# Substitutions in a nanobody designed against NapD

The target is NapD, the bacterial periplasmic nitrate reductase chaperone.

Target sequence: MIIASGHIELNTEDDMNRVLEELKRRNVEVPFYSSGKILYVVEGESERQVKIVIEKLREIEGVREVFLSYYSLDGADKGEDFEI

Starting nanobody, numbered sequentially rather than by an antibody scheme: QVQLVESGGGSAQPGGSLRLSCAVSGSSFIYHYMGWFRQAPGKQRELVARIRVSLDKPNYADSVKGRFTISRDNGWNTVYLQSNSLKPEDSAVYYCNVEVIGFDTGRFYDYWGQGTQVTVSS

Computed backbone of the complex, before any changes:
Amino acid sequence: MIIASGHIELNTEDDMNRVLEELKRRNVEVPFYSSGKILYVVEGESERQVKIVIEKLREIEGVREVFLSYYSLDGADKGEDFEI
Amino acid sequence: QVQLVESGGGSAQPGGSLRLSCAVSGSSFIYHYMGWFRQAPGKQRELVARIRVSLDKPNYADSVKGRFTISRDNGWNTVYLQSNSLKPEDSAVYYCNVEVIGFDTGRFYDYWGQGTQVTVSS
């Protein structure tokens, strides 16, 4: 299981609600957001799958930039899929 | 810094109940998980229950499903573990754990309490 986190910068703060709704539709976890920035967490089975999800976030209307800040390759004891 | 203080441990009879509490203090942290792990002598520390904070979604180890319930107060200042139908194999030191996310770094940081002993007589 791979877990990654980073943040999204918006074009304007006015885009916040629309972008948050789209992230929810894509099942992207949002632990925090403020002032035109959104902290996200993405989990996946492989590095490739996680990177594809993150790269596609750039396609969301209102997103200026997507940054990857953290990446774990062996997070078995940190995160679990959906339910135990 | 996050500070964690456990309480509510002690002794119980088989089939009994205990309620563990963890007071969580520290300002303005972004929490990923809050929960409980346990460690019995000679064994590795194992997950008991935790809440994915942003989703408010509990997860349980198979060994405690249906018997233990994790919960929290509205402000996320206290996390509880209601431990029912206790068995001797539940005897362990129970540790409160929070995992926080650094907003600027994106890194995950674990904080642990000092632990509270739970002993279920055989």
């Amino acid at each position: 299981m791979i877990i990654a986190s980073g943040h999204i910068e918006l074009n304007t703060e006015d885009d916040m609600n629309r972008v948050l709704e789209e992230l929810k539709r894509r099942n992207v976890e949002v632990p925090f957001y403020s002032s035109g920035k959104i902290l996200y967490v993405v989990e996946g089975e492989s590095e490739r799958q996680v990177k594809i999800v993150i790269e596609k976030l750039r396609e969301i209307e209102g997103v200026r930039e997507v940054f990857l800040s953290y990446y774990s390759l062996d997070g078995a004891d940190k995160g679990e899929d959906f339910e135990i | 810094q996050v500070q964690l203080v456990e309480s509510g441990g002690g002794s119980a009879q088989p089939g009994g109940s205990l309620r563990l509490s963890c007071a969580v203090s520290g300002s303005s942290f972004i929490y990923h998980y809050m929960g409980w792990f346990r460690q019995a002598p000679g064994k590795q520390r194992e997950l008991v229950a935790r809440i994915r904070v942003s989703l408010d979604k509990p997860n349980y180890a198979d060994s405690v499903k249906g018997r233990f319930t994790i919960s929290r107060d509205n402000g996320w200042n206290t996390v509880y573990l209601q431990s029912n139908s206790l068995k001797p194999e539940d005897s362990a030191v129970y540790y409160c754990n929070v995992e926080v996310i650094g907003f600027d770094t994106g890194r995950f940081y674990d904080y642990w309490g000092q632990g509270t002993q739970v002993t279920v007589s055989s």

All structures and outcomes here are computed predictions, untested by experiment.

## 1. H32Y

The binder's His32 lies in CDR1, the first binding loop, and has no assignable contacts because the starting design lacks a reliable pose. H32Y is estimated to diminish binding. The variant also fails to settle on the target, so no contacts explain the result, and the starting design remains the baseline.

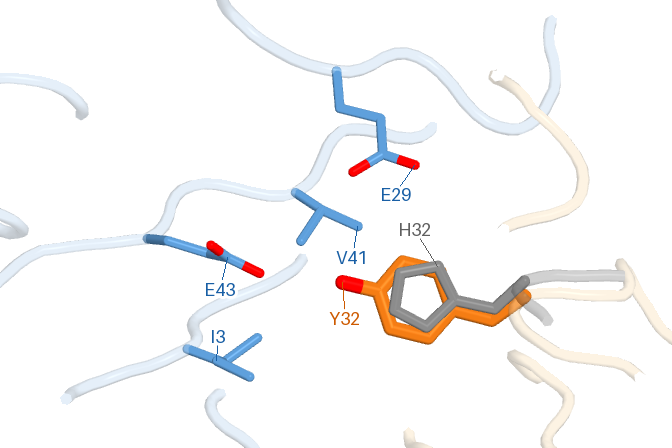
H32Y, with the old side chain in gray, the new one in orange, and target Ile3, Glu29, Val41 and Glu43 in blue. Dashes in these pictures mark polar contacts in a single prediction; the text goes by what most predictions agree on, which may be fewer bonds.

## 2. H32F

The same histidine, with no defined partners, now becomes phenylalanine. With H32F, predicted binding improves. A credible pose emerges, with binder Phe32 against target Ile3 and Val41. These nonpolar strand residues probably suit a plain aromatic ring better than the more polar histidine or tyrosine. H32F enters the baseline.

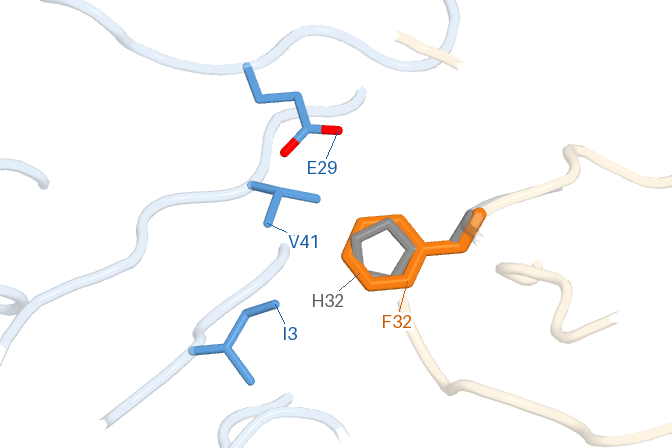
H32F with target Ile3, Glu29 and Val41.

## 3. I30V+G106A

In CDR1, Ile30 rests on target Pro31, Phe32 and Leu39; in CDR3, Gly106 makes a backbone hydrogen bond to target Ser5. In the I30V+G106A variant, predicted binding is greatly enhanced.

Val30 keeps the same partners, while Ala106 retains the hydrogen bond and adds packing against target Ser5 and Gly6. The pose shifts, giving binder Phe103 a backbone hydrogen bond to target His7 and contact with Ser34. Alanine may fill a small gap and steady the loop along the target strand, but neither substitution can be credited alone. Both are carried forward.

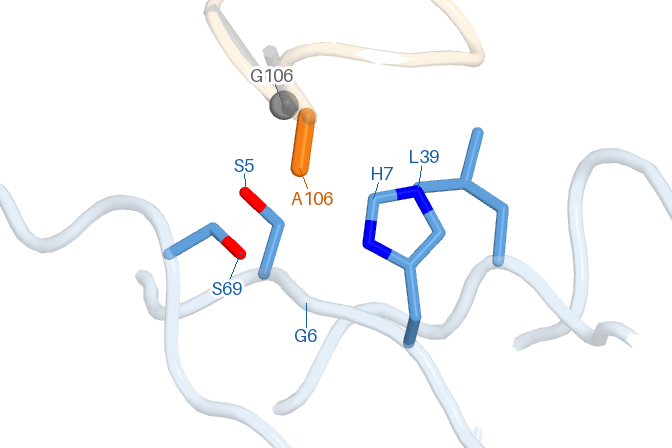
G106A with target Ser5, Gly6, His7, Leu39 and Ser69.

## 4. F103R+D110N

Besides its backbone bond, binder Phe103 touches target Phe32, Ser34, Lys37 and Leu39. Asp110, also in CDR3, has no persistent partner. F103R+D110N leaves modelled binding about as it is and is not adopted.

Arg103 keeps only the backbone bond and the contact with target Phe32. The pose moves, separating binder Val30 from target Leu39 and breaking the salt bridge from binder Asp104 to target Lys37. The contacts do not explain why these losses cost so little.

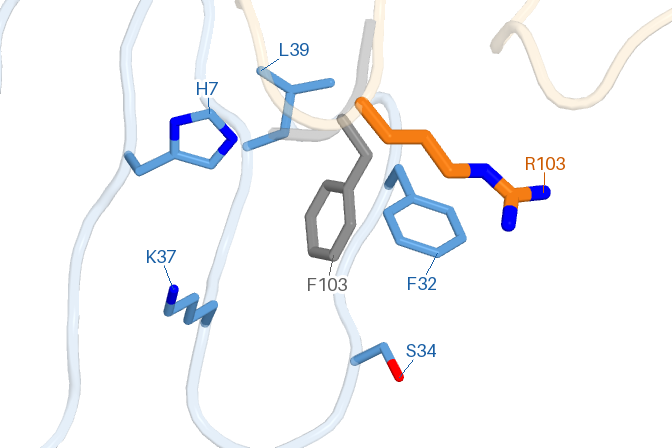
F103R with target His7, Phe32, Ser34, Lys37 and Leu39.

## 5. F108S

Phe108 in CDR3 lies against target Ile3, Ser5 and Tyr70. If F108S is made, binding is expected to be far poorer.

Serine makes no lasting contact, and the binder shifts. Its Phe103 now touches target His7 and Ile38 but loses Ser34 and the backbone bond, and its Asp104 salt bridge breaks. The large nonpolar ring at 108 appears to anchor the loop.

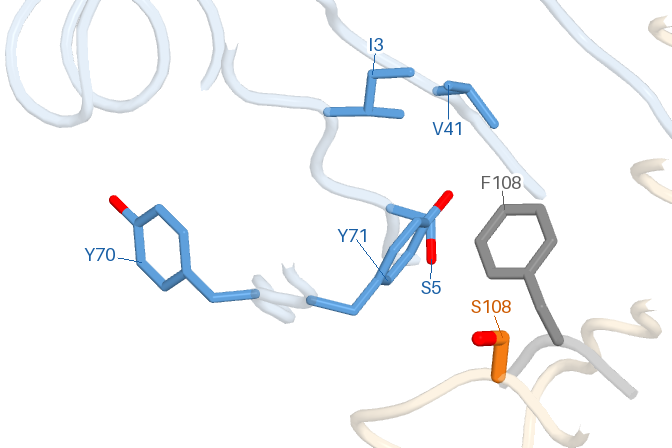
F108S with target Ile3, Ser5, Val41, Tyr70 and Tyr71.

## 6. V30Y+F108I

Binder Val30, which meets target Pro31, Phe32 and Leu39, becomes tyrosine, while isoleucine replaces the Phe108 ring on target Ile3, Ser5 and Tyr70. Set against the baseline, V30Y+F108I is far inferior in predicted binding.

Tyr30 retains only target Phe32, and Ile108 only Tyr70. Binder Leu55, Phe103 and Asp104 lose target Glu29, Ser34 and Lys37, respectively. Both new side chains seem poorly shaped for their sites, although their effects cannot be separated.

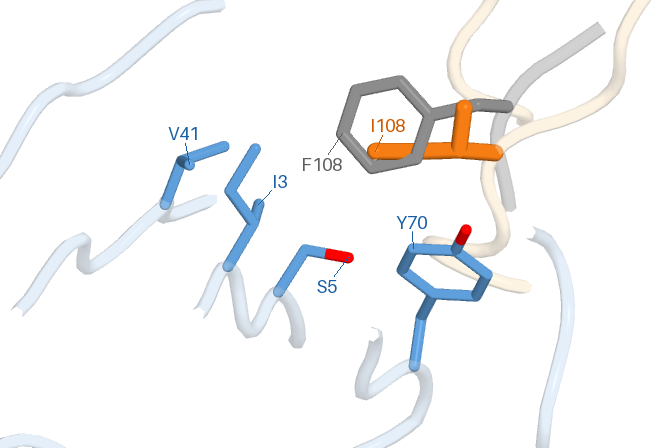
F108I with target Ile3, Ser5, Val41 and Tyr70.

## 7. D110E

Binder Asp110, which has no stable hold on the target, is lengthened by one methylene group. D110E is estimated to reduce binding. Glu110 forms a salt bridge with Lys78 in a target helix, but binder Leu55 loses target Glu29, and binder Phe103 loses target Ser34 and Lys37. The new ion pair apparently does not repay the lost packing.

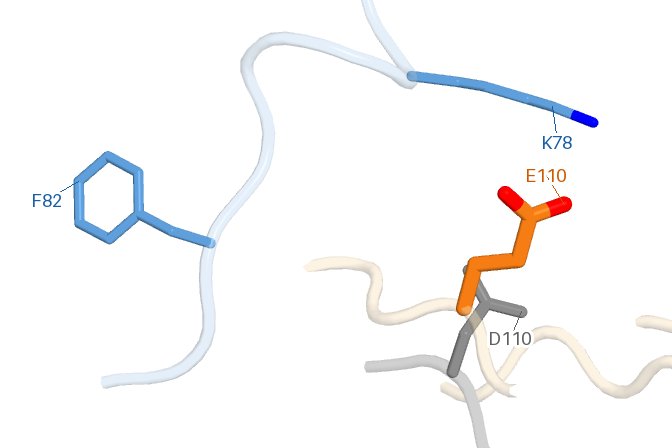
D110E with target Lys78 and Phe82.

## 8. L55I

Leu55 in CDR2 leans on target Glu29. With L55I, computed binding holds steady. Isoleucine does not maintain the contact, which suggests that this packing contributes little. The baseline keeps leucine.

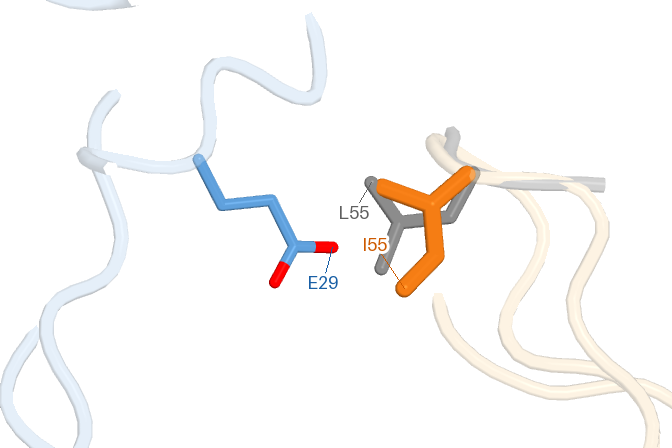
L55I with target Glu29.

## 9. R52D

Arg52 in CDR2 forms salt bridges with target Glu29 and Glu43. In the R52D variant, predicted binding is sharply diminished, and no dependable pose remains. Reversing the charge probably replaces two attractions with repulsion between carboxylates.

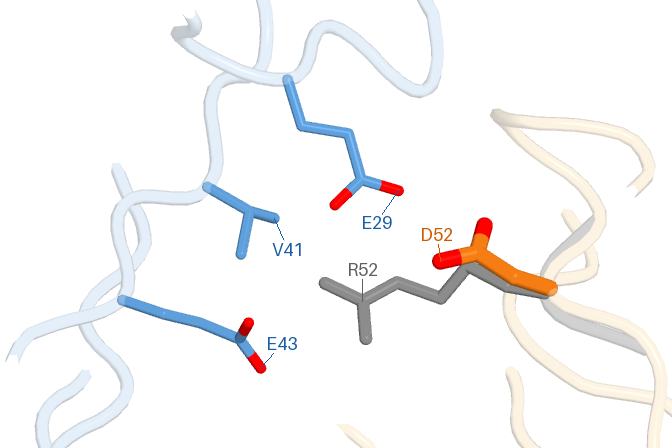
R52D, laid onto the earlier design's pose, with target Glu29, Val41 and Glu43.

## 10. R107M

Arg107 in CDR3 rests against target Tyr70. R107M leaves predicted binding essentially unchanged and is not retained. Methionine keeps that contact, and binder Phe103 gains one with target Tyr33. The positive charge at 107 thus seems dispensable.

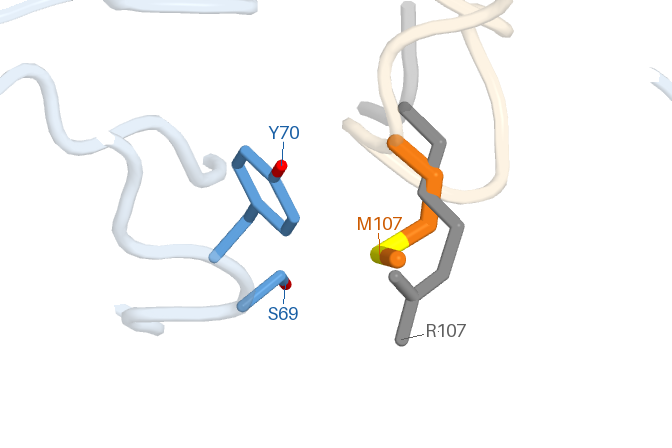
R107M with target Ser69 and Tyr70.

## 11. G102S

Gly102 in CDR3 has no consistent contact with the target. If G102S is made, binding is expected to be better.

Ser102 only grazes target Leu39. Binder Phe103 gains target Tyr33, while binder Asp104 loses its salt bridge to target Lys37, which is evidently not essential. Serine may help by restricting the flexible backbone, since its own contact seems too slight to explain the gain. G102S joins the baseline.

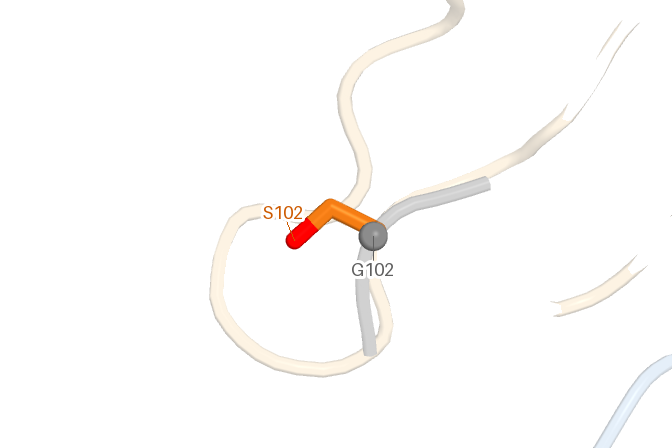
G102S, with no target residue close enough to be drawn.

## 12. S54A

Ser54 in CDR2 hydrogen-bonds to target Glu29 and fits against both Glu29 and Pro31. Compared with the baseline, S54A shows inferior modelled binding. Alanine still touches Glu29 but loses the hydrogen bond and Pro31, and binder Arg107 parts from target Tyr70. The missing hydroxyl, a good donor to a carboxylate, is the likely cause.

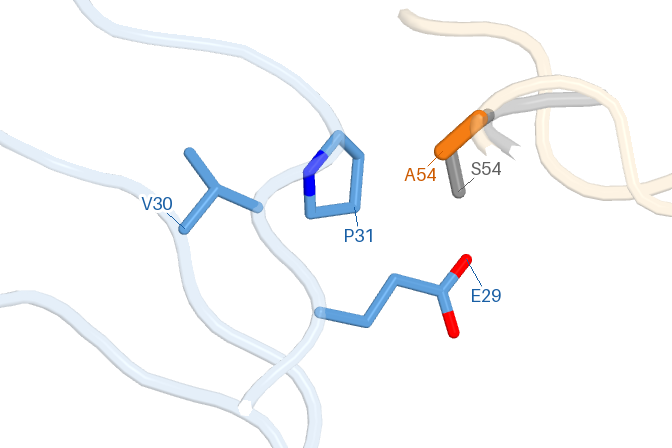
S54A with target Glu29, Val30 and Pro31.

## 13. A106L

Binder Ala106 sits against target Ser5 and Gly6, with a backbone bond to Ser5. A106L is estimated to diminish binding severely. The binder can no longer be placed reliably. So close to the target strand, there is probably room for a methyl group but not for leucine.

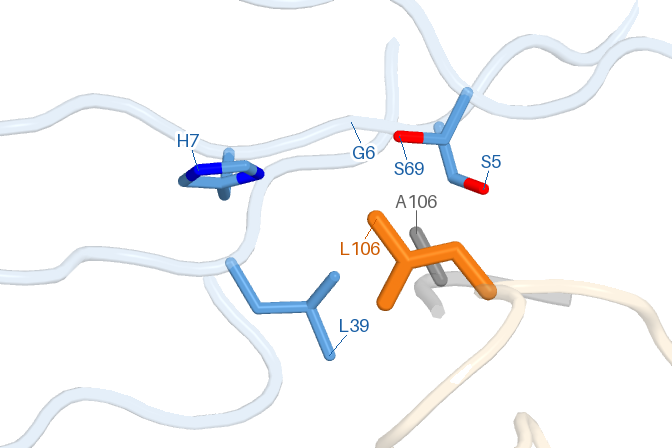
A106L with target Ser5, Gly6, His7, Leu39 and Ser69.

## 14. T105L+R107T

In CDR3, Thr105 brushes target His7 and Ser69, and Arg107 contacts target Tyr70. With T105L+R107T, predicted binding weakens.

Leu105 makes the same glancing contacts and binder Phe103 adds packing against target His7, but Thr107 loses Tyr70. Threonine may be too short to reach that ring, although a cost from the leucine cannot be excluded.

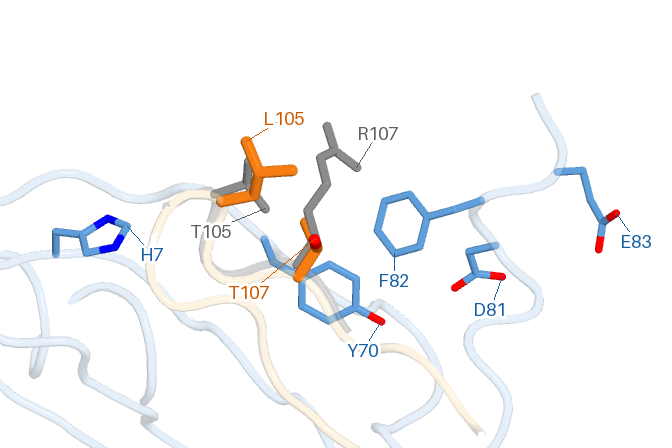
T105L+R107T with target His7, Tyr70, Asp81, Phe82 and Glu83.

## 15. R107E

Binder Arg107, beside target Tyr70, now has its charge reversed. In the R107E variant, computed binding is preserved, and the baseline keeps arginine.

Glu107 still meets Tyr70, suggesting that length matters more here than charge. Binder Phe37 and Asn97 gain, respectively, packing and a hydrogen bond with target Lys78, and binder Arg50 forms a salt bridge with target Asp74. These additions bring no net predicted benefit.

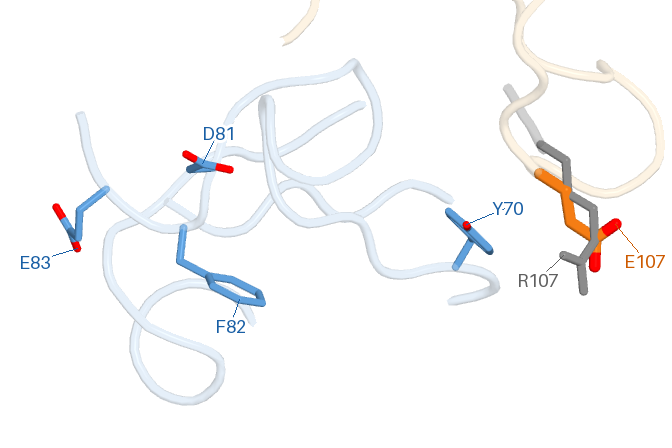
R107E with target Tyr70, Asp81, Phe82 and Glu83.

## 16. F108Y

A hydroxyl is added to binder Phe108, the ring that contacts target Ile3, Ser5 and Tyr70. F108Y weakens modelled binding. Tyrosine touches and hydrogen-bonds to Ser5 but gives up Ile3 and Tyr70. Accommodating the hydroxyl probably draws the ring out of a more valuable nonpolar fit.

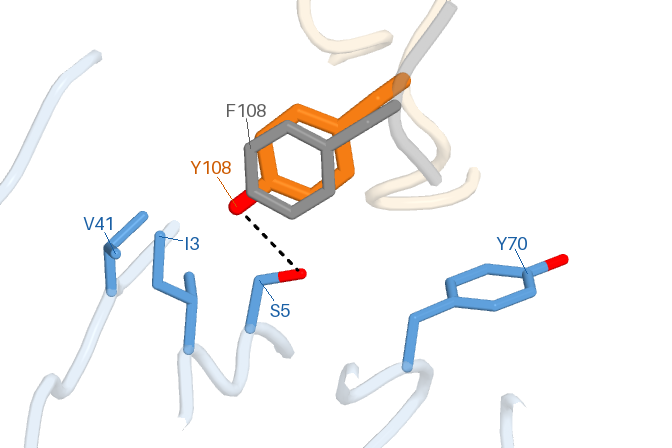
F108Y with target Ile3, Ser5, Val41 and Tyr70.

## 17. R52H

Binder Arg52 lies along target Glu29 and pairs with the charges of both Glu29 and Glu43. If R52H is made, binding is predicted to be much poorer.

Histidine offers only a hydrogen bond to Glu29. Binder Phe32 gains target Glu29 and Pro31, binder Ser54 loses its packing with Glu29, and binder Phe108 trades target Ser5 for Val41. Shorter and mostly neutral, histidine presumably cannot bridge the glutamates, so losing arginine appears costly even without charge repulsion.

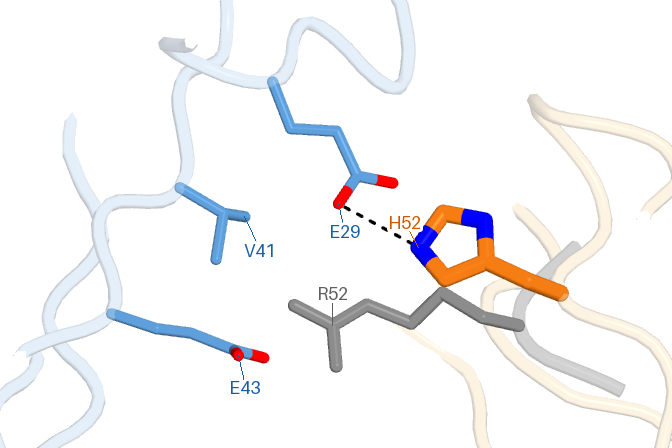
R52H with target Glu29, Val41 and Glu43.

## 18. S54Y

Tyrosine replaces binder Ser54, which touches target Pro31 and hydrogen-bonds to Glu29. Against the baseline, the predicted binding of S54Y is inferior. The ring rests on target Glu29 and Val30, but the hydrogen bond and the Pro31 contact disappear, as they do with alanine. This site seems to need a hydroxyl held close to the backbone.

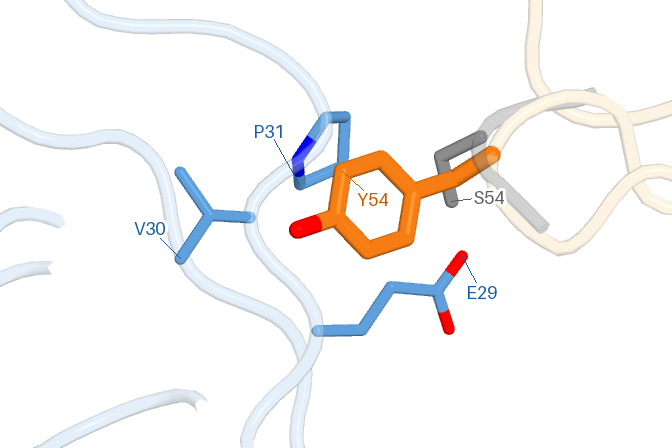
S54Y with target Glu29, Val30 and Pro31.

## 19. F32Y

In the baseline, binder Phe32 contacts target Val41. F32Y is estimated to lower binding. Tyrosine keeps Val41 and adds a hydrogen bond to target Glu43, while binder Arg107 loses target Tyr70. The new bond may not offset the cost of stripping water from the hydroxyl, and the result agrees with tyrosine's poor showing in the first variant.

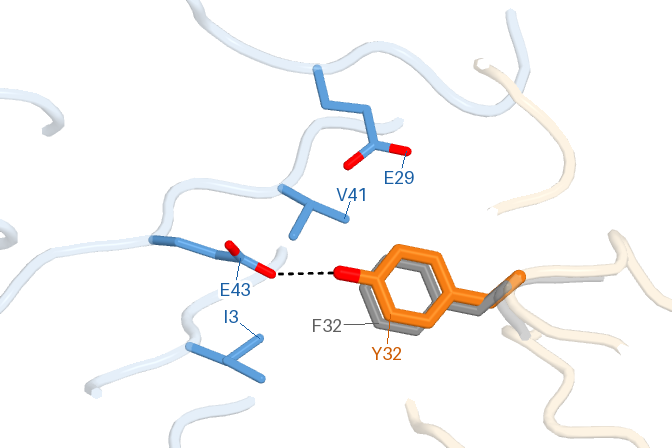
F32Y with target Ile3, Glu29, Val41 and Glu43.

## The resulting design

The best design is variant 11, which carries I30V+H32F+G102S+A106 in place of the starting residues, the alanine coming from G106A. Its predicted binding is far better than that of the starting nanobody, and its interface is modelled with confidence.

Final sequence: QVQLVESGGGSAQPGGSLRLSCAVSGSSFVYFYMGWFRQAPGKQRELVARIRVSLDKPNYADSVKGRFTISRDNGWNTVYLQSNSLKPEDSAVYYCNVEVISFDTARFYDYWGQGTQVTVSS

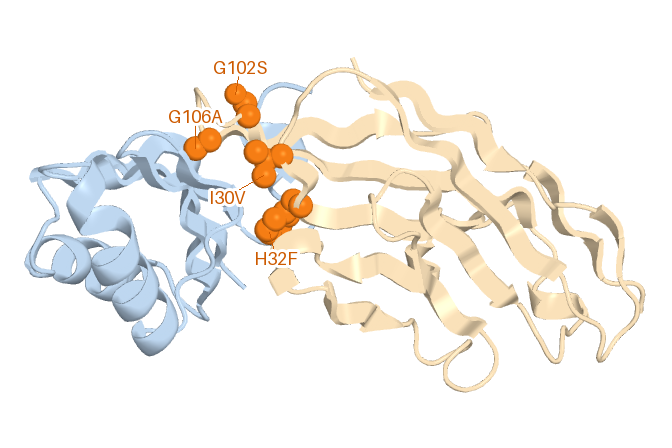
The final complex, with the target in pale blue, the binder in pale orange, and side chains that differ from the start as orange spheres.

## What NapD wants from a binder

The predictions favor a CDR3 that lies closely along the target's first strand, with backbone hydrogen bonds from binder positions 103 and 106 to target His7 and Ser5. Position 106 suits the small alanine, and 108 suits phenylalanine against target Ile3, Ser5 and Tyr70. Serine is preferred to glycine at 102. Position 107 accepts long side chains of either charge or none.

In CDR2, the predictions favor Arg52 bridging target Glu29 and Glu43, with Ser54 supplying a hydrogen bond to Glu29. Nonpolar packing completes the core: binder Phe32 meets target Val41, while binder Val30, Ile101 and Phe103 cover the patch around target Pro31, Phe32 and Leu39. Binder Glu99 pairs with target Lys78, although its importance, like that of Ile101, is untested.

The changes predicted to cost most are bulk at binder position 106, removal of the ring at 108 and loss of arginine at 52. Tyrosine is also best avoided at 32, 54 and 108. On this surface, an added hydrogen bond or salt bridge is not expected to help when it displaces packing that already fits.